The target is dynein light chain from Dothideomycetidae.

Target sequence: MAELEKDIKEKLEPQVKSVDMSEDMQQEAIEVAQEAMDKYNIEKEIAHHIKRTFDERKGATWHCIVGRNFGSFVTHETKHFIYFYLGHCAILLFKTQ

Starting minibinder sequence: MKVEVEIGYSPDDEDYEQLVENALAFFLDVAKSHPNAKFALEDDKGDRYDFTAEEILEIAKLQ

Here is the predicted structure of the unmutated complex.
């Protein structure tokens, strides 16, 4: 029981701070970020994985930054923007074309 | 297309220097795609540093 519940709780809970994209795309961004954080410990590698995955799946050009405790404001005309937390990591992902 | 990106940080955080480095690399990535983009770093004490895409590209050359 405790081990199974711990496995479920080891998944990072997303905290979406700002979003301008479809619900399906929002869910995909969170899942790809969770995959990246499982695979990499370095913030630049996490960001690169997310960017590359979205470029491949959704078309270029996506930009991603991962870090702790940063705030972000983006002025954009795109419908492809999300800013969220997974645990202590802040993630900004948006498309510029 | 207009793109403006601001990243806020706290210089009291132990890893703030890594965040600033990551933010500048991120700005460079955007600047290469959007030469009219504008960027800012603002700390939680009110100090603000603004960059044009041209300035970001010039900073990258100082490596």
């Amino acid at each position: 029981m405790a081990e199974l519940e711990k496995d479920i709780k080891e998944k990072l809970e997303p905290q979406v701070k700002s979003v301008d994209m479809s619900e399906d795309m929002q869910q995909e961004a969170i899942e790809v970020a969770q995959e990246a954080m499982d695979k990499y410990n370095i913030e630049k590698e996490i960001a690169h994985h997310i960017k590359r995955t979205f470029d491949e799946r959704k078309g270029a050009t996506w930009h991603c930054i991962v870090g702790r405790n940063f705030g972000s404001f983006v002025t954009h005309e795109t419908k492809h923007f999300i800013y969220f937390y997974l645990g202590h990591c802040a993630i900004l992902l948006f498309k510029t074309q | 297309m207009k793109v403006e990106v601001e990243i806020g940080y706290s210089p009291d955080d132990e890893d703030y220097e890594q965040l600033v480095e990551n933010a500048l690399a991120f700005f460079l990535d955007v600047a290469k795609s959007h030469p009219n983009a504008k960027f800012a770093l603002e700390d939680d004490k009110g100090d603000r540093y603004d960059f044009t895409a041209e300035e970001i590209l010039e900073i990258a050359k100082l490596q």

None of these binders has been made or tested, so every structure and binding effect here is a prediction.

## Mutant 1: D29V

Q: Does D29V weaken or strengthen binding to the target?

A: It weakens predicted binding, so the starting design remains the parent, the best design so far on which each change is made. Asp29, in the binder's first helix, hydrogen-bonds to target His63. Valine's hydrocarbon side chain cannot make that bond, and the mutant has no reliable bound arrangement. This position probably needs a polar partner for the histidine.

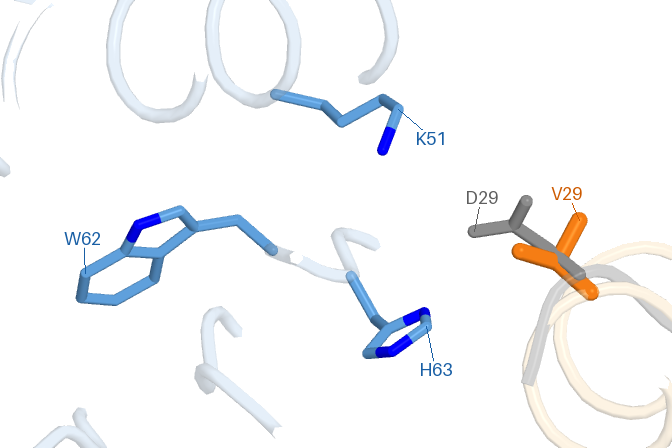
D29V beside target Lys51, Trp62 and His63, with the old side chain in gray, the new one in orange and target residues in blue. Only one of the repeated predictions is pictured each time, with dashes for its possible hydrogen bonds; the text follows the consensus of the predictions, so the two can differ.

## Mutant 2: M1G

Q: True or false: M1G would cost the binder some of its binding to the target.

A: True. The predicted loss is large, and the change is dropped. Met1, at the start of the binder chain, rests against target Thr78 and Thr96. With glycine there, the binder cannot be placed with confidence. Removing the side chain likely gives up that packing and loosens the end of the chain.

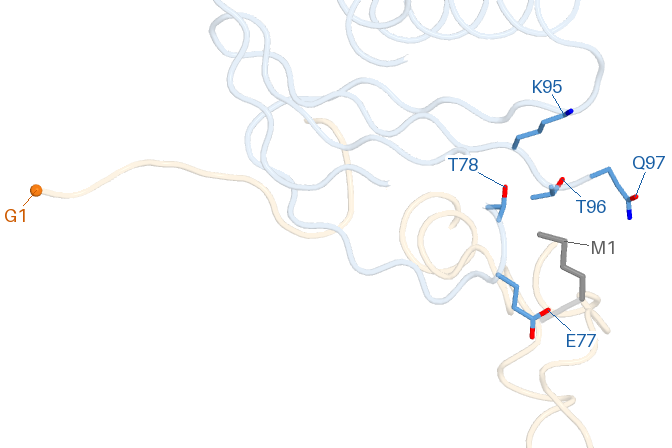
M1G laid onto the parent's pose, with target Glu77, Thr78, Lys95, Thr96 and Gln97.

## Mutant 3: H34N

Q: Is the design a worse binder after H34N than the parent is?

A: No, it is predicted to bind better, and it becomes the new parent. His34, in a binder loop, lies against target Thr96. Asn34 keeps that contact and adds a hydrogen bond to the same threonine. The compact amide can both donate and accept hydrogen bonds, which may suit this polar spot better than the ring does.

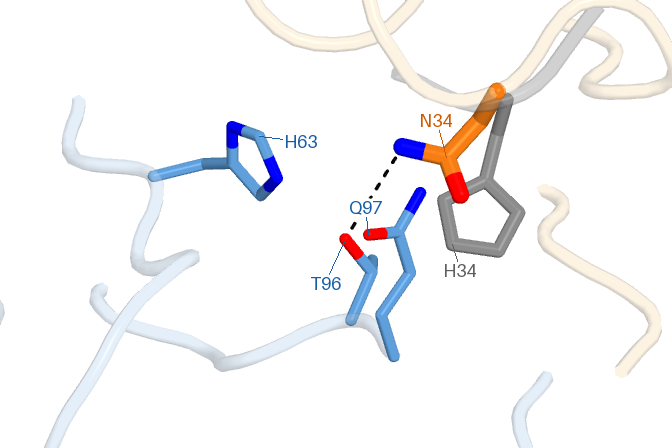
H34N with target His63, Thr96 and Gln97.

## Mutant 4: F26I

Q: Does binding to the target get worse or better with F26I?

A: Worse, the prediction says, so the parent stays. Phe26, in the binder's first helix, covers a largely hydrophobic patch of target His63, Cys64, Ile65, Leu92 and Phe94. Ile26 reaches all but Leu92.

Elsewhere, binder Ile7 gains contact with target Ile65, and binder Val30 with target Phe94. However, binder Asn22 lets go of target Glu43 and Lys44, and binder Asp29 loses its hydrogen bond to target His63. Isoleucine branches close to the backbone, which may shift how the helix sits.

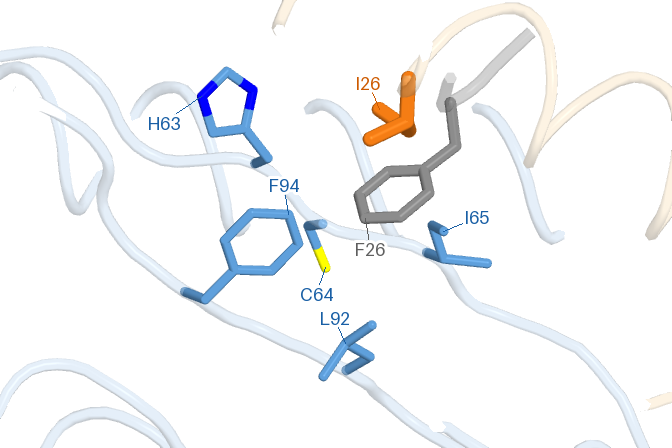
F26I with target His63, Cys64, Ile65, Leu92 and Phe94.

## Mutant 5: A25Q

Q: Is the A25Q mutant a stronger binder?

A: No, it is expected to bind about as well, and the change is not kept. Ala25, in the binder's first helix, only grazes target Lys44, and the longer glutamine finds no lasting partner. A backbone hydrogen bond appears between binder Lys2 and target Glu77, while the bond from binder Asn22 to target Glu43 disappears. These shifts may offset each other.

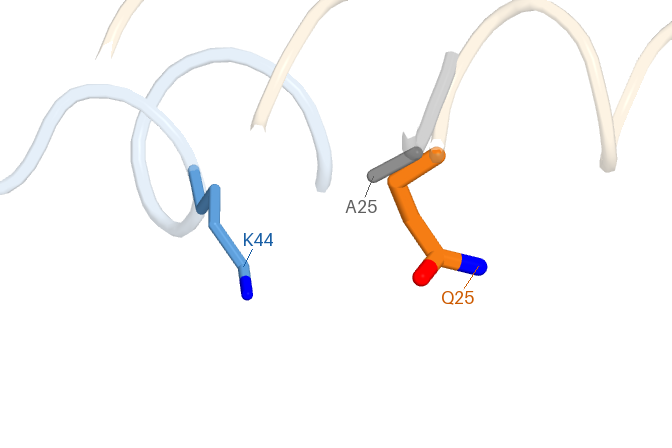
A25Q beside target Lys44.

## Mutant 6: F26S

Q: Compared with the parent, does the F26S mutant have improved binding?

A: No, predicted binding declines sharply, and the parent is retained. The phenyl ring of binder Phe26 lies across the target patch that includes Ile65, Leu92 and Phe94. With serine, no trustworthy complex emerges. A small polar side chain probably leaves this greasy surface uncovered.

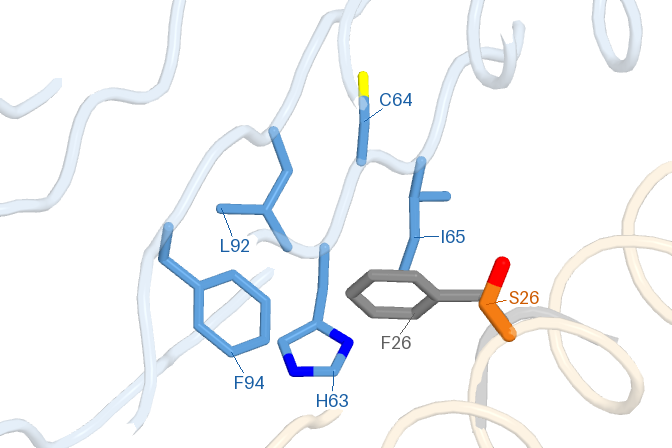
F26S with target His63, Cys64, Ile65, Leu92 and Phe94.

## Mutant 7: V5F

Q: Does V5F weaken or strengthen binding to the target?

A: It greatly weakens modelled binding, so valine stays. Val5, on the binder's first strand, nestles against target Val74 and Phe94. The mutant has no dependable position on the target. Phenylalanine is also hydrophobic, so the likely problem is size, with the ring crowding a space that fits valine.

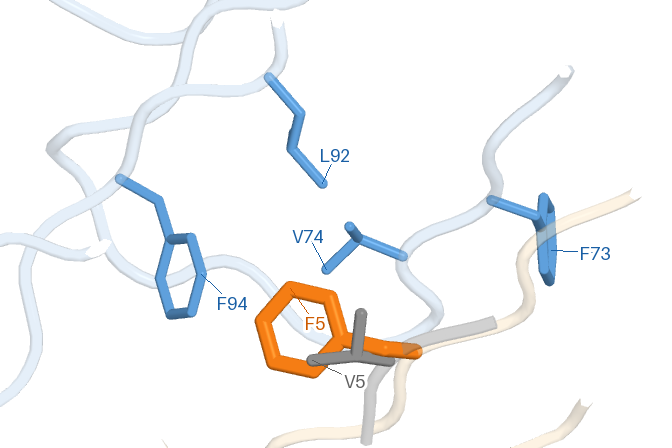
V5F with target Phe73, Val74, Leu92 and Phe94.

## Mutant 8: E4M

Q: True or false: E4M would cost the binder some of its binding.

A: True, some predicted binding is lost, and the change is set aside. Glu4, on the binder's first strand, makes a backbone-to-backbone hydrogen bond with target Thr75, and Met4 makes the same bond. The change removes a negative charge, but the contacts do not explain the decline.

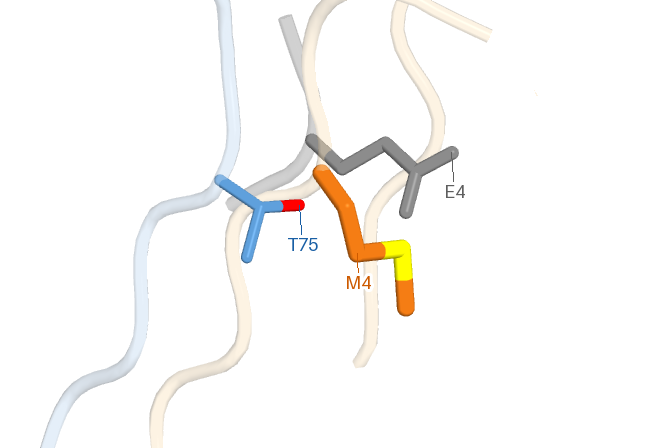
E4M beside target Thr75.

## Mutant 9: F26Y

Q: Is the design a worse binder after F26Y than the parent is?

A: Yes, it is computed to bind far worse, so the parent stands. Tyrosine adds only a hydroxyl to the ring of binder Phe26, yet the binder's placement becomes uncertain. The original ring sits against target Ile65, Leu92 and Phe94, whose side chains cannot hydrogen-bond. The hydroxyl may lack both room and a partner there.

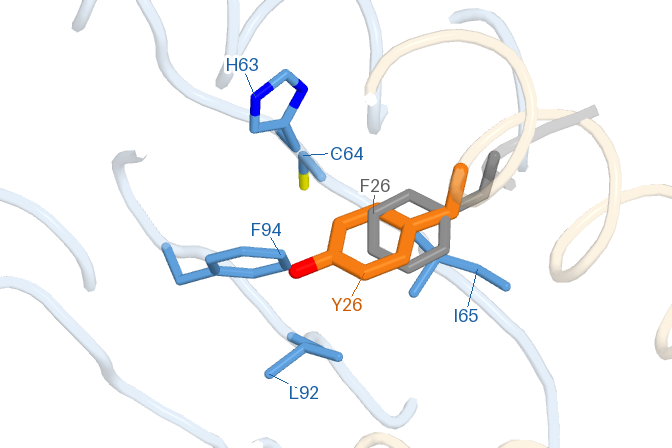
F26Y laid onto the parent's pose, with target His63, Cys64, Ile65, Leu92 and Phe94.

## Mutant 10: F26W

Q: Does binding get worse or better with F26W?

A: Much worse, according to the prediction, and the change is discarded. Binder Phe26 fits against target His63, Ile65, Phe94 and their neighbors, whereas tryptophan yields no convincing bound structure. Its double ring is probably too bulky to fit between the binder helix and this patch.

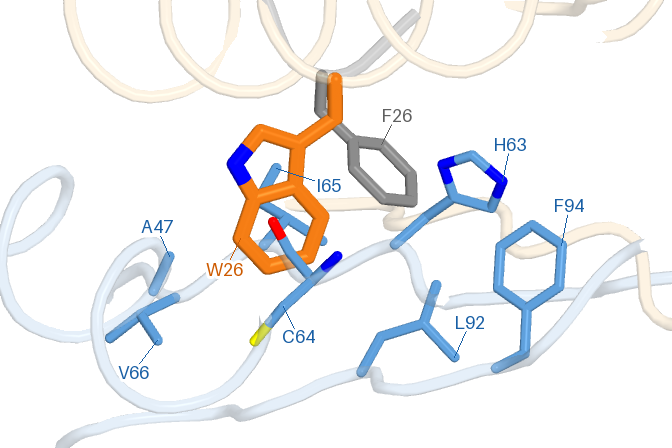
F26W laid onto the parent's pose, with target residues including Ala47, His63, Ile65, Leu92 and Phe94.

## Mutant 11: E6I

Q: Compared with the parent, does the E6I mutant have improved binding?

A: No, predicted binding is on a par, and glutamate is retained. Glu6, on the binder's first strand, pairs its backbone with that of target Phe73 and also leans against that residue. Ile6 does both as well. The backbone pairing seems to matter more here than the side chain's charge.

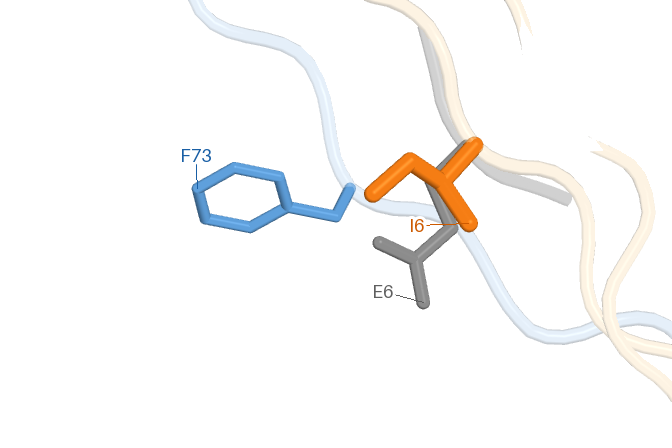
E6I beside target Phe73.

## Mutant 12: I7Y

Q: Is the I7Y mutant a stronger binder?

A: No, it is predicted to be a far weaker binder, so isoleucine stays. Ile7, on the binder's first strand, makes hydrophobic contact with target Phe70. With tyrosine, there is no reliable picture of the complex. The long, polar-tipped ring may crowd this spot and keep the binder and target strands apart.

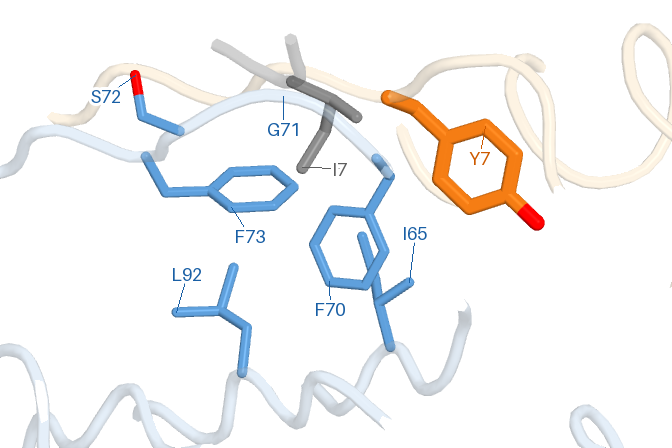
I7Y with target Ile65, Phe70, Gly71, Ser72, Phe73 and Leu92.

## Mutant 13: G8Y

Q: Does G8Y weaken or strengthen binding to the target?

A: It greatly strengthens predicted binding, and the new parent carries both G8Y and H34N. Gly8, on the binder's first strand, offers only a backbone hydrogen bond to target Gly71. Tyr8 keeps the bond and lies across target Gly71, Ser72 and Phe73. The ring probably helps by covering unused surface, and replacing flexible glycine may also steady the strand.

Elsewhere, binder Glu4 adds a backbone hydrogen bond to target Thr75, binder Ile7 meets target Ile65, and binder Asp13 hydrogen-bonds to target Asn69. Binder Val5, Phe26 and Asn34 lose their packing against target Phe94, Leu92 and Thr96, respectively.

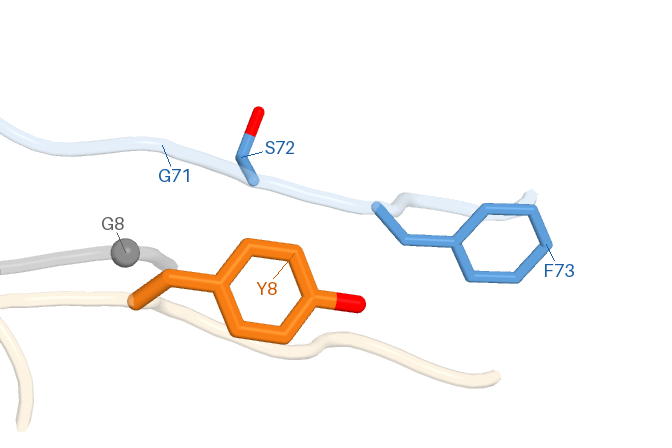
G8Y with target Gly71, Ser72 and Phe73.

## Mutant 14: F26L

Q: True or false: F26L would cost the binder some of its binding.

A: False. It gains predicted binding, and F26L joins G8Y and H34N in the parent. Binder Leu26 touches target His63, Cys64, Ile65 and Phe94, just as Phe26 does before the change. On the binder strand, Val5 regains contact with target Phe94, and Glu6 settles against target Phe73.

The patch evidently does not require an aromatic ring. Leucine is hydrophobic and suits a helix better than isoleucine does, and its smaller bulk relative to phenylalanine may let the strand sit closer. F26I is made on a different parent, though, so the comparison with isoleucine is imperfect.

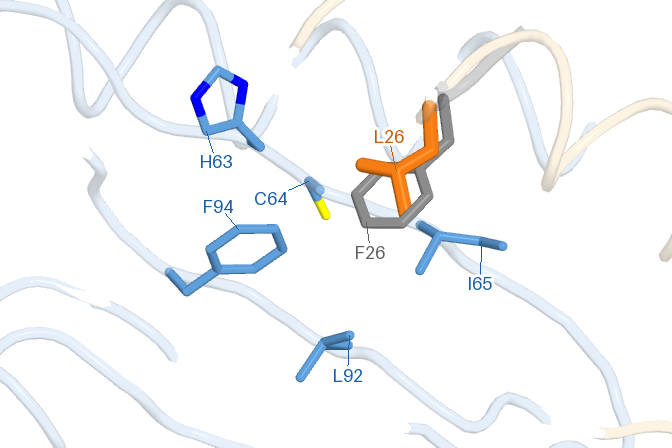
F26L with target His63, Cys64, Ile65, Leu92 and Phe94.

## Mutant 15: D29S

Q: Is the design a worse binder after D29S than the parent is?

A: No, it is expected to bind about the same, and aspartate stays. In this parent, binder Asp29 forms a salt bridge with target Lys51 as well as its hydrogen bond to target His63. Ser29 gives up the salt bridge but keeps the hydrogen bond, which suggests that the histidine is the more important partner.

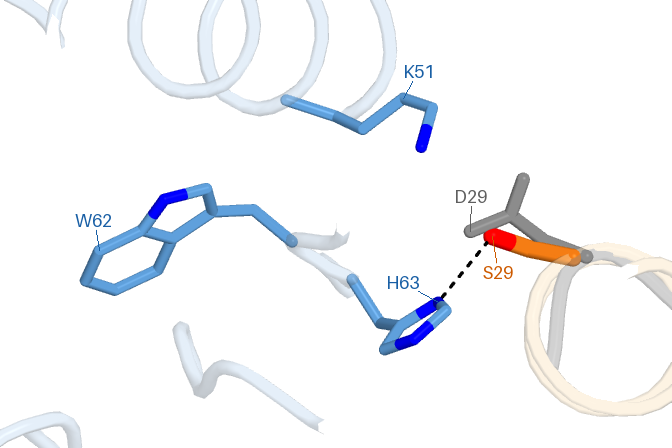
D29S with target Lys51, Trp62 and His63.

## Mutant 16: D29K

Q: Does binding get worse or better with D29K?

A: Worse, by prediction, so the parent is unchanged. Binder Lys29 loses aspartate's bonds to target Lys51 and His63, and merely brushes target His48 and His63. Binder Leu26 also slips off target Cys64 and Phe94, and binder Asn34 loses its hydrogen bond to target Thr96. A long, positive side chain may be repelled by target Lys51 and unsettle the helix.

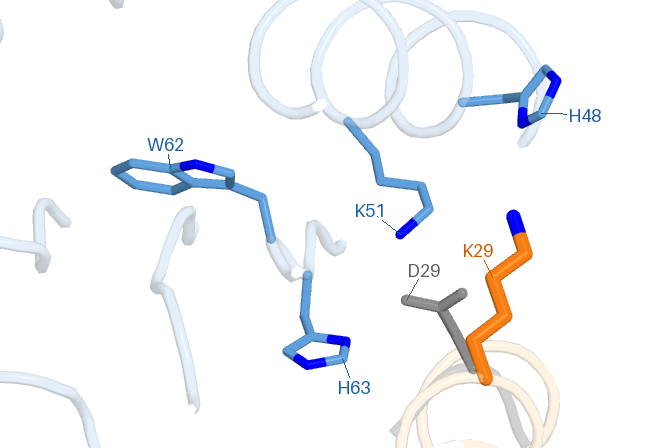
D29K with target His48, Lys51, Trp62 and His63.

## The final design

The best design is mutant 14, which carries G8Y, F26L and H34N. It is predicted to bind far better than the starting design, and its interface is modelled with confidence.

Final sequence: MKVEVEIYYSPDDEDYEQLVENALALFLDVAKSNPNAKFALEDDKGDRYDFTAEEILEIAKLQ

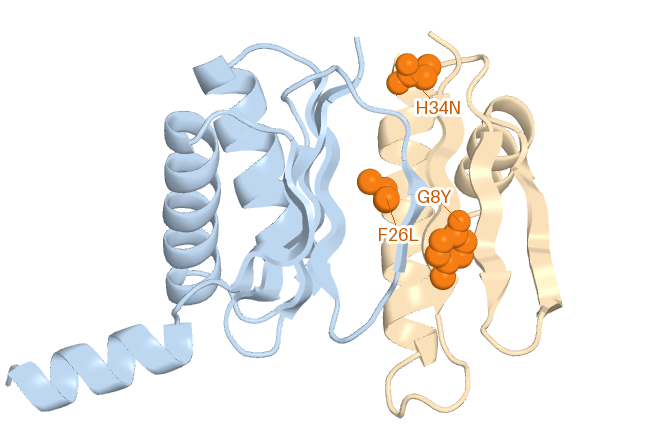
The whole final complex, with the target in pale blue, the binder in pale orange and the side chains that differ from the start as orange spheres.

## What this target wants

The predictions favor a binder strand whose backbone at positions 4, 6 and 8 pairs with target Thr75, Phe73 and Gly71. Tyrosine at binder position 8 gives the largest gain. Binder positions 5 and 7 suit the branched hydrophobic side chains of valine and isoleucine. Position 6 accepts glutamate or isoleucine, while position 4 prefers glutamate to methionine for reasons that are unclear.

On the binder's first helix, the predictions favor a medium-sized hydrophobic residue at 26, with leucine the best of those tried, facing target Ile65 and Phe94. Binder position 29 suits a short polar residue, aspartate or serine, that can hydrogen-bond to target His63. In the following loop, binder Asn34 supplies hydrogen bonds to target Thr96 and Gln97.

The binder changes to avoid, by these predictions, are glycine in place of Met1, bulky rings at 5 or 7, and valine or lysine at 29. Position 26 is especially selective, faring worse with isoleucine and far worse with serine, tyrosine or tryptophan.